# Substitutions in a minibinder against bacterial pyruvate kinase

Target, bacterial pyruvate kinase (possibly a single domain): MPSIQKQIIHHAISKCKIVITATQMLDSMIHNPRPTRAEASDVANAIFDGSDALMLSGETAIGTYPIQVVQTMERIILDAESHRTEWGLQRPMNSFGTKEDAIATTQAARELAEDRKASAIAVFTRSGRTARYMSNARPAVPILAFTPEEVTYRQMAFLWGVEPQWIPMAHSVEEMIQHVERVLVTSGRIPRGEQVVLVASLPIGAMGPANFTLLHTIN

Starting design, an 87-residue minibinder: HRPIGAVLFLRAESRDRLDELVDRLAEALRLVRAEGDGKVLVLFMRDDHVARVPVDVDADMTDDELRAAARAAVERGFDLLDEQERQ

The two are predicted to dock like this:
């Protein structure tokens, strides 16, 4: 069962359309009752950038001040939302293209998974950004999020509907598929012969937005 | 006929980057070939225009045939975007 703490965070995310995108934003609160000024600014900037949710790291949520962390995040979110219309007009319009590409790609993945009755959507992501956008699309199937980065692996545990997995770095889509299959088949999570929708950025390894979906049959 | 097996979004800002777009699409076509017969739906985006180009992939296509199909699709995408700008 997920922890009571994780269920509380999931409820807060589901009732708020604010995106949690960086779990290090409040890392200093693991051992301190207040955030740094830089951390408070990072949360506010995520709101102004149009993020749909903010996510605390697992380490921050387990730290000494978990209630104060949630209260601090809520206060920063409320402050940023009260100024959102004033500040939103100052942002360059070309910055939305990258987010729109990832939103379109994850919505295409949801539709493909539904149309083809895929067993899951498998997201390959280094930063967790694609997993966040995929979570926000609210697909009817599980989201299996694969990352070579241990920090991202732990951060993704708090995203709605996401089951994080840690895999080795991949330098091609074929290598990424091999790592994903090894995890899914060894664990028995997806039987051989079932299909998943893969979501990734091409080229693999670049930090660009997700742009590719693929219906893949697990071997 | 063939069901969609992949969707690829490509920013087609300039023909100066045609070879890069061909490389990206050829990679997607190879991945669909590995799954068997299928279709890649490519969405070429420039400014506020989108051109949709479906590409059929057969499991027995060679790498050279896939690259030729990718080049034809990228050129078609630019042609469609150019036509939309004239409207």
């Amino acid at each position: 069962m997920p922890s009571i703490q994780k269920q509380i965070i999931h409820h807060a995310i589901s009732k708020c359309k604010i995106v949690i995108t960086a779990t290090q934003m409040l890392d200093s609160m693991i051992h301190n009752p207040r955030p740094t000024r830089a951390e408070a600014s990072d949360v506010a900037n995520a709101i102004f950038d149009g993020s749909d949710a903010l996510m605390l790291s697992g380490e921050t949520a387990i730290g000494t001040y978990p209630i104060q962390v949630v209260q601090t995040m809520e206060r920063i979110i409320l402050d940023a939302e009260s100024h959102r219309t004033e500040w939103g007009l100052q942002r360059p319009m070309n910055s939305f293209g990258t987010k729109e590409d990832a939103i379109a790609t994850t919505q295409a993945a949801r539709e493909l998974a539904e149309d083809r009755k895929a067993s899951a959507i498998a997201v390959f992501t280094r930063s967790g950004r694609t997993a966040r956008y995929m979570s926000n699309a609210r697909p009817a199937v599980p989201i299996l999020a694969f990352t070579p980065e241990e920090v991202t692996y732990r951060q993704m545990a708090f995203l709605w509907g996401v089951e994080p997995q840690w895999i080795p770095m991949a330098h091609s889509v074929e290598e990424m598929i091999q790592h994903v299959e090894r995890v899914l088949v060894t664990s028995g999570r997806i039987p051989r012969g079932e299909q998943v929708v893969l979501v990734a950025s091409l080229p693999i390894g670049a930090m660009g937005p997700a742009n590719f979906t693929l219906l893949h049959t697990i071997n | 006929h063939r069901p969609i097996g992949a969707v690829l979004f490509l920013r087609a800002e300039s023909r100066d980057r045609l070879d890069e777009l061909v490389d990206r699409l050829a990679e997607a076509l190879r991945l669909v070939r590995a799954e068997g017969d299928g279709k890649v739906l490519v969405l070429f985006m420039r400014d506020d225009h989108v051109a949709r180009v479906p590409v059929d992939v057969d499991a027995d296509m060679t790498d050279d045939e896939l690259r030729a199909a990718a080049r034809a699709a990228v050129e078609r995408g630019f042609d469609l975007l150019d036509e939309q700008e004239r409207q």

The site centres on the target strand running from Asn211 to Thr217. It is flanked by a helical face bearing Asp101, Ala104, Thr105, Ala108 and Arg116, and by Val173, Leu202 and Pro203. The binder's first strand pairs with the target strand through backbone hydrogen bonds, while its first helix lies across Leu202, Phe212, Leu214 and His216.

None of these binders has been made or assayed, so every structure and binding effect is a prediction. Each mutant is built from, and compared with, the incumbent, the best design so far. Residues numbered up to 87 belong to the binder, and higher numbers to the target.

## 1. Gly5→Arg, Arg24→Leu

This mutant is predicted to bind more tightly and becomes the incumbent. Gly5, in the loop before the first strand, offers only a backbone hydrogen bond to target Leu215. Arginine keeps it, adds a side-chain bond to the Leu215 backbone and packs against Leu214 and Leu215, though it brings a positive charge near Arg116.

In the first helix, Leu24 takes over arginine's contacts with Leu202 and Pro203, a natural match for a nonpolar patch, while Glu27 loses touch with Leu202. Either substitution could account for the gain.

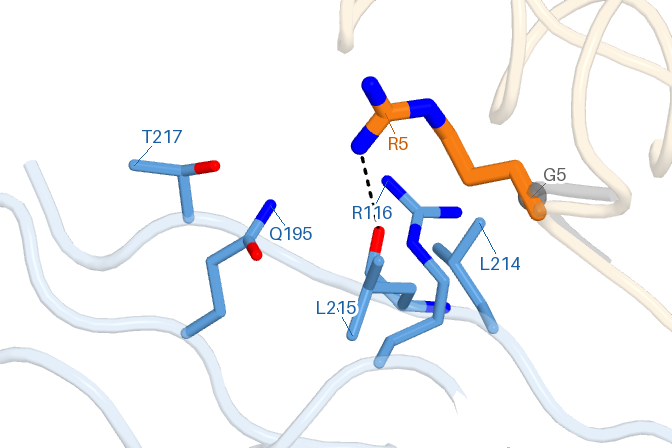
Gly5→Arg near target Arg116, Leu214 and Leu215, with the old side chain in gray, the new in orange and target residues in blue. Throughout, dashed lines are the polar contacts of just the one model drawn; the text goes by what most predictions agree on, which may be fewer bonds.

## 2. Ala6→Gly, Phe9→Asn, Leu29→Ala

Together these are predicted to stabilize the complex, and all three carry forward. In the first strand, Ala6 rests on target Phe212 and Leu214, which glycine only grazes. Phe9 covers Ala104, Thr105 and Ala108; asparagine gives up that packing for a hydrogen bond to Thr105 and preserves the backbone pairing with Asn211.

Helix position 29 has no lasting target contact either way, and Arg5 loses its new side-chain contacts. A polar partner may suit Thr105, but no substitution is isolated.

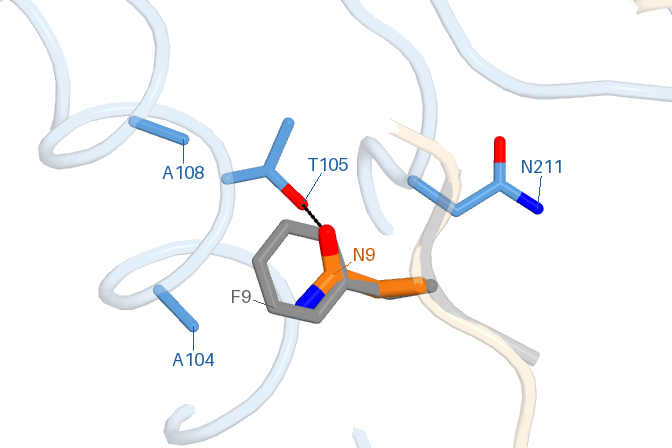
Phe9→Asn beside target Ala104, Thr105, Ala108 and Asn211.

## 3. Gly6→Arg, Leu8→Tyr, Arg11→Gln

The mutant is predicted to bind far more weakly, with no reliable placement on the target. In the incumbent, Gly6 lies against the target strand, Leu8 packs on Asn211 and Phe212, and Arg11 forms a salt bridge with Asp101. Larger side chains at 6 and 8 may crowd the paired strands, and neutral glutamine cannot form a salt bridge.

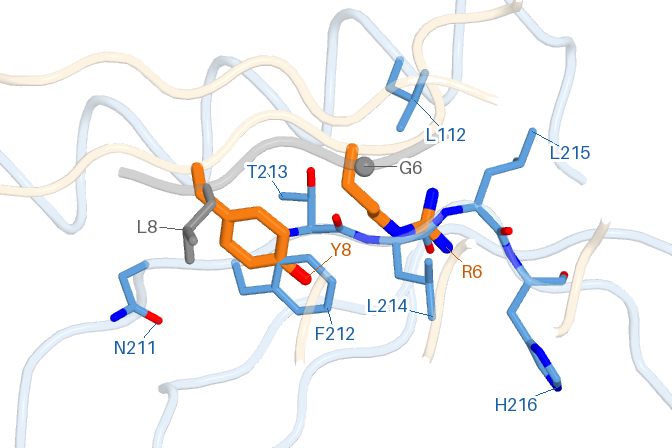
Leu8→Tyr and Gly6→Arg, overlaid on the incumbent's pose beside target Asn211 through His216.

## 4. Leu24→Arg, Val50→Thr

The pair is predicted to be harmless but no improvement, so the incumbent stays. Arg24 packs on target Leu202 and Pro203 as leucine does and adds a hydrogen bond to the Leu202 backbone. Position 50, in the third strand, makes no steady contact. Arginine's aliphatic stem apparently serves as well as leucine, which suggests that the first mutant's gain owes more to Arg5.

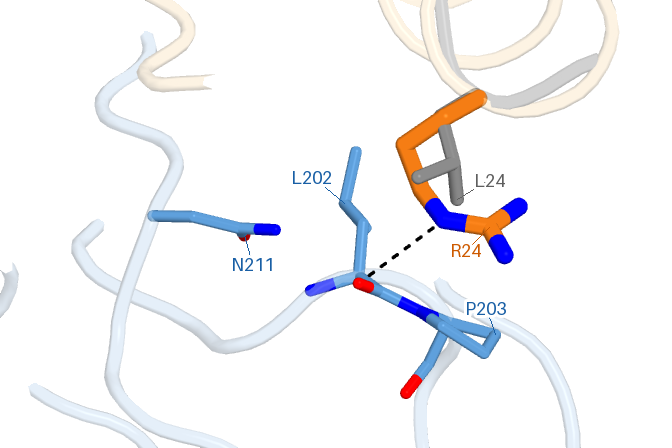
Leu24→Arg beside target Leu202, Pro203 and Asn211.

## 5. Gly6→Met, Glu35→Asp

These substitutions are predicted to destabilize the complex severely, leaving no dependable pose. From the first helix, Glu35 hydrogen-bonds to target His216 and the Thr217 backbone. Aspartate keeps the charge but is one carbon shorter and may not reach. Methionine again puts bulk where Gly6 sits close to the target, so either change could be responsible.

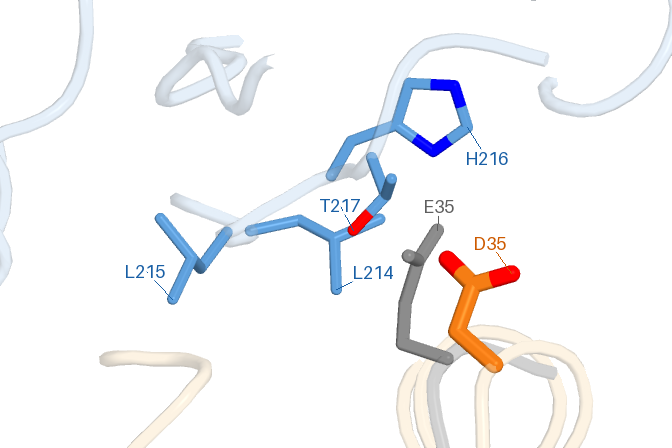
Glu35→Asp, overlaid on the incumbent's pose near target His216 and Thr217.

## 6. Val7→Thr

This single substitution is predicted to be helpful, and the mutant becomes the incumbent. Val7, in the first strand, packs on target Ala108 and bonds to Thr213 through its backbone. Threonine loses the Ala108 contact, keeps the backbone bonds and adds a side-chain hydrogen bond to Thr213. Glu35 also gains contact with Leu214. The hydroxyl probably explains the gain, since threonine otherwise shares valine's strand-favoring, branched shape.

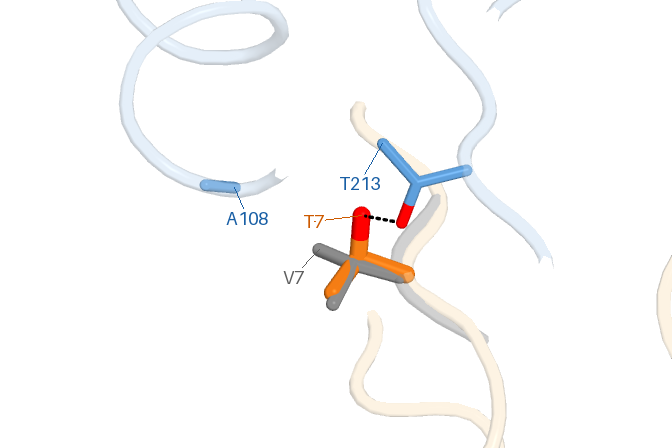
Val7→Thr beside target Ala108 and Thr213.

## 7. Val50→Trp

Predicted binding is essentially unchanged, and the substitution is not kept. The binder's pose shifts, but neither valine nor the much larger tryptophan makes a lasting contact with the target. As with threonine earlier, position 50 appears to matter little to the interface.

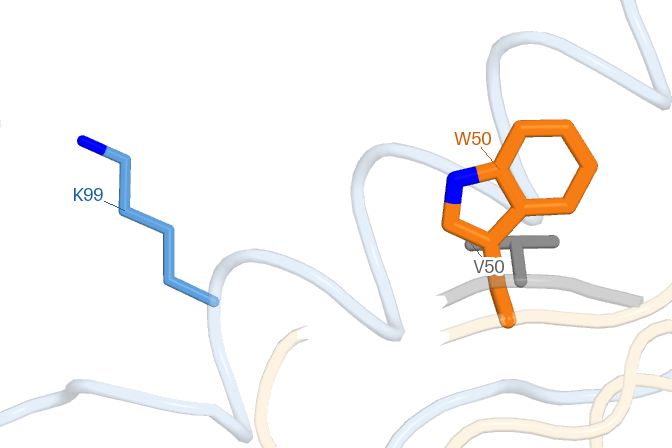
Val50→Trp with target Lys99.

## 8. Leu8→His

The mutant is predicted to bind much more weakly. Histidine still touches target Asn211 and Phe212 and also reaches Leu202, but the pose shifts and binder Leu24 loses its own contact with Leu202. A flat, polar ring probably fits this largely nonpolar spot less well than leucine, despite touching more neighbours.

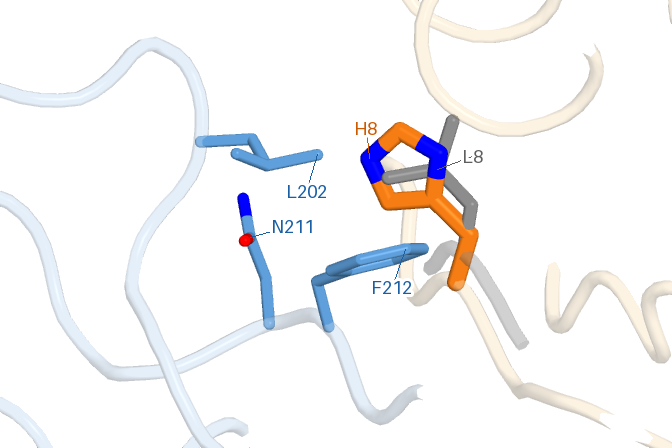
Leu8→His among target Leu202, Asn211 and Phe212.

## 9. Gly6→Asp

This substitution is predicted to be very harmful. Where glycine brushes target Thr213 and Leu214, aspartate packs on Leu214 and hydrogen-bonds to the Leu215 backbone. Arg11 gains a bond to the Lys99 backbone and Arg30 a salt bridge with Glu174, while the Ile4 backbone loses its bond to Arg116.

The added contacts do not compensate. The likely cost is fitting a larger, charged group into a tight, nonpolar space, consistent with the arginine and methionine mutants.

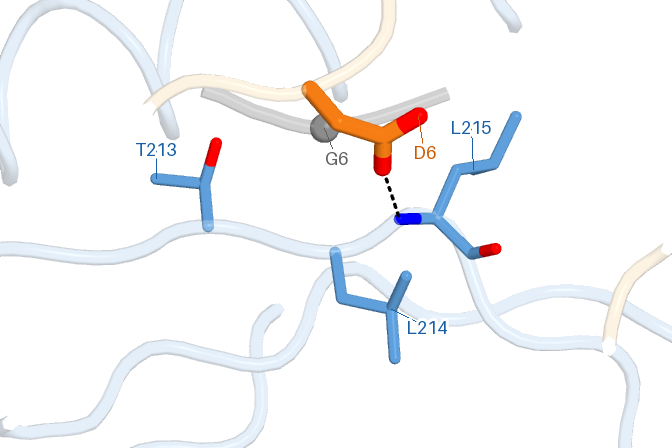
Gly6→Asp beside target Thr213, Leu214 and Leu215.

## 10. Thr7→Ile, Leu24→Tyr, His49→Phe

The combination is predicted to destabilize the complex greatly. Ile7 regains packing on target Ala108 and keeps the backbone bonds to Thr213, but has no hydroxyl to offer it. Tyr24 touches Pro203 and no longer Leu202. Position 49, in the third strand, has no steady target contact before or after. The lost hydroxyl plausibly contributes, though the other substitutions may share the cost.

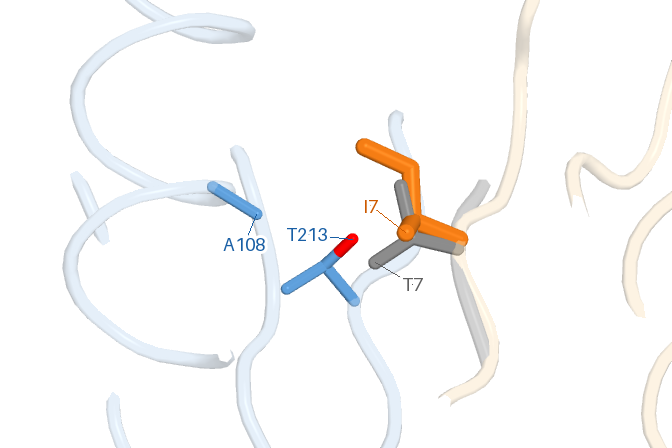
Thr7→Ile beside target Ala108 and Thr213.

## 11. Ile4→Gln, Gly6→Leu, Glu35→Gln

Far weaker binding is predicted, and the mutant finds no convincing pose. Ile4 bonds to target Arg116 through its backbone, which glutamine could in principle do too. Gln35 retains glutamate's length but removes the charge beside His216. Leucine at 6 is the main suspect, given the other mutants there, although its effect cannot be separated.

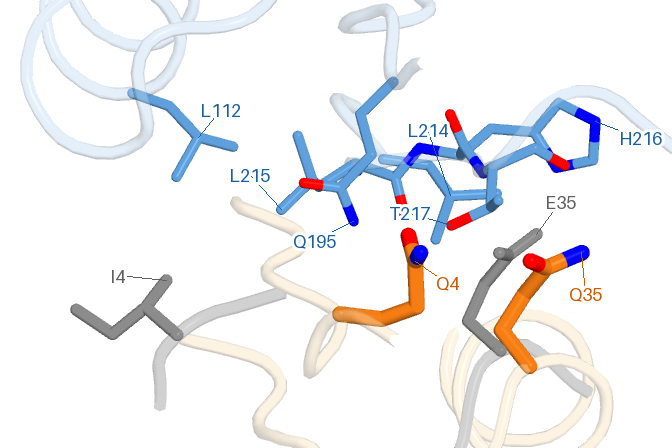
Glu35→Gln and Ile4→Gln, overlaid on the incumbent's pose with target Leu112, Gln195 and Leu214 through Thr217.

## 12. Leu31→Ala, Val40→Leu

This pair is predicted to bind more tightly and is carried forward. In the first helix, Leu31 packs on target Val173, Glu174 and Phe212, whereas alanine touches Leu214. Position 40, in the second strand, makes no steady target contact with either side chain.

Elsewhere, Leu8 reaches Leu202, the Asn9 backbone gains another bond to Asn211, and Glu27 bonds to the Val173 backbone. A smaller residue at 31 may let the helix settle closer, but Leu40 could also act through the binder's fold.

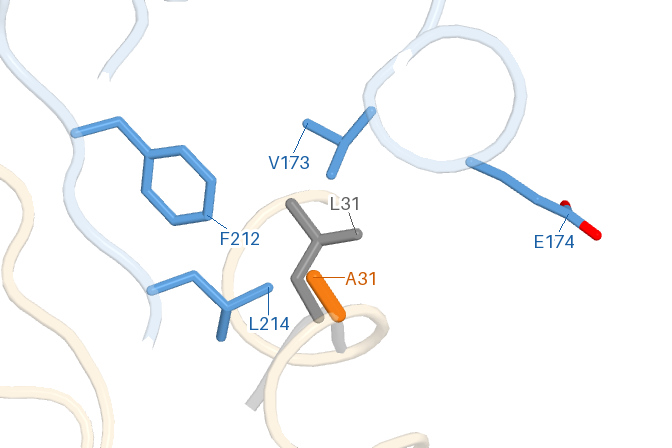
Leu31→Ala among target Val173, Glu174, Phe212 and Leu214.

## 13. Leu8→Asn, Val32→Ala

The substitutions are predicted to be highly harmful, and no trustworthy pose emerges. Leu8 now packs on target Leu202, Asn211 and Phe212, while Val32, in the first helix, only skims Leu214. Asparagine is close to leucine in size but polar, so the result echoes the histidine mutant. Shrinking Val32 may add to the loss.

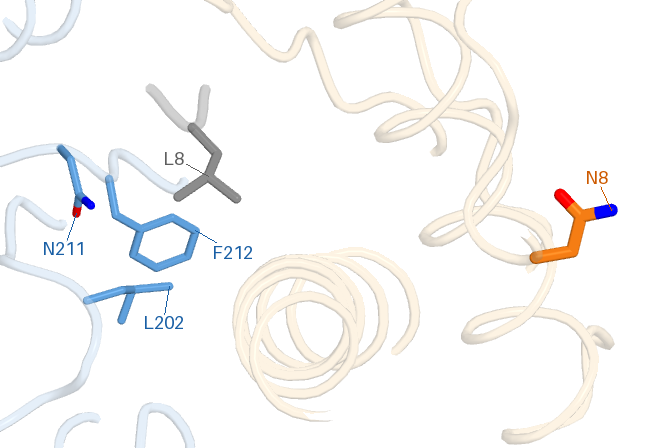
Leu8→Asn, overlaid on the incumbent's pose among target Leu202, Asn211 and Phe212.

## 14. Arg5→Gly, Thr7→Val

Restoring these two starting residues is predicted to destabilize the complex. Gly5 keeps the backbone bond to target Leu215 and removes the like charge near Arg116. Val7 keeps its backbone bonds to Thr213 but loses the side-chain bond. The pose shifts and Glu35 leaves Leu214. Any relief of charge repulsion seems insufficient to offset these losses.

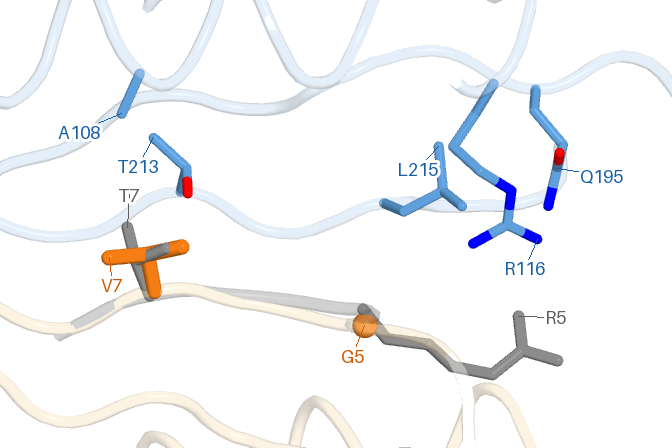
Thr7→Val and Arg5→Gly with target Ala108, Arg116, Thr213 and Leu215.

## 15. Thr7→Val, Asp58→Arg

This mutant is predicted to bind more weakly. Val7 retains only the backbone-to-backbone pairing with target Thr213, and loop position 58 has no steady contact with either charge. Asn9 trades one bond to Asn211 for packing, and Ala31 picks up Phe212. With Arg5 retained this time, the missing hydroxyl at 7 is the likeliest cause.

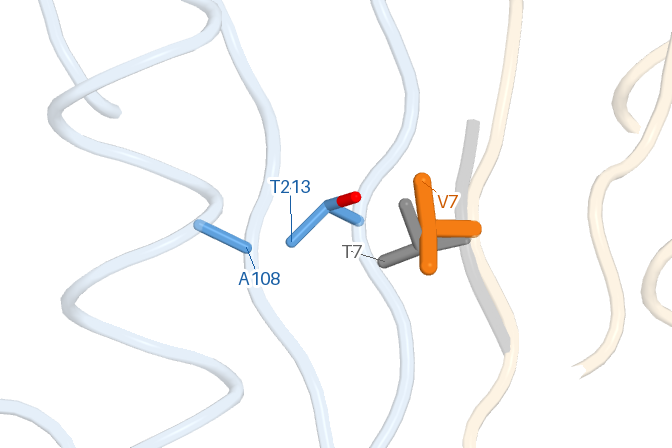
Thr7→Val beside target Ala108 and Thr213.

## 16. Glu27→Ala

The substitution is predicted to be harmless, with no gain, so the incumbent stands. Glu27, in the first helix, packs on target Val173 and bonds to its backbone. Alanine makes no lasting contact, and Asn9 also loses one bond to Asn211. These interactions seem to contribute little.

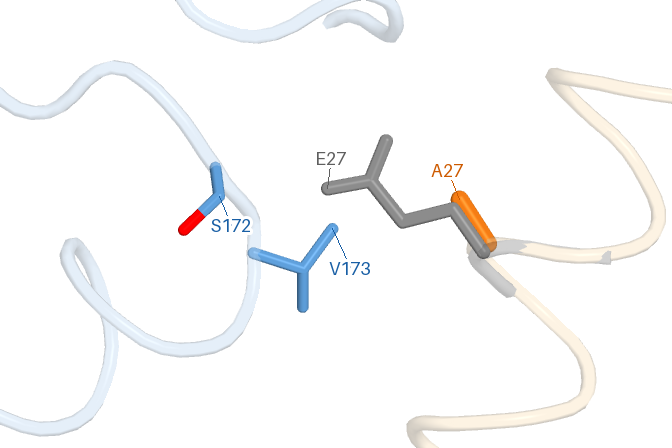
Glu27→Ala near target Ser172 and Val173.

## The final design

The best design is mutant 12: HRPIRGTLNLRAESRDRLDELVDLLAEAARAVRAEGDGKLLVLFMRDDHVARVPVDVDADMTDDELRAAARAAVERGFDLLDEQERQ

It carries Gly5→Arg, Ala6→Gly, Val7→Thr, Phe9→Asn, Arg24→Leu, Leu29→Ala, Leu31→Ala and Val40→Leu. Its interface is modelled with confidence, and it is predicted to bind far more tightly than the starting design.

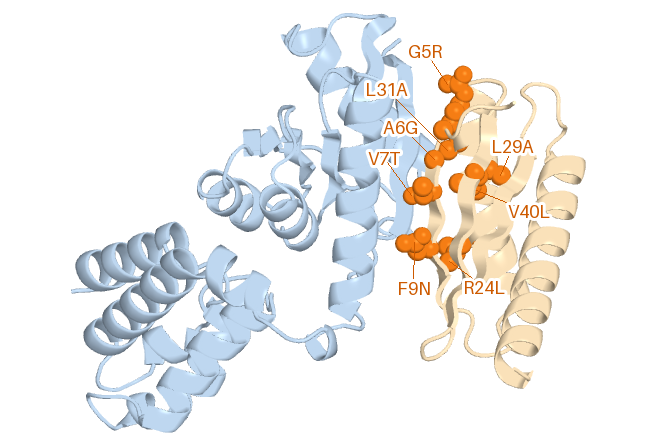
The final complex, with the target in pale blue, the binder in pale orange and side chains that differ from the start as orange spheres.

## What this target wants

The predictions favor a binder strand whose backbone at positions 5, 7 and 9 pairs with target Leu215, Thr213 and Asn211. The clearest side-chain preferences are glycine at 6 beside Leu214, threonine at 7 to bond with Thr213, and leucine at 8 against Leu202 and Phe212.

On the helix, the favored design places leucine at 24 on Leu202 and Pro203, though arginine does about as well, and small alanines at 28 and 31 on Phe212 and Leu214. It also has Arg5, Asn9, Arg11 paired with Asp101, and Glu35 bonded to His216 and Thr217, none of which is varied alone. Positions 27 and 50 appear tolerant.

The predictions argue against bulky or charged residues at 6, purely nonpolar ones at 7 and polar ones at 8, even when they add contacts.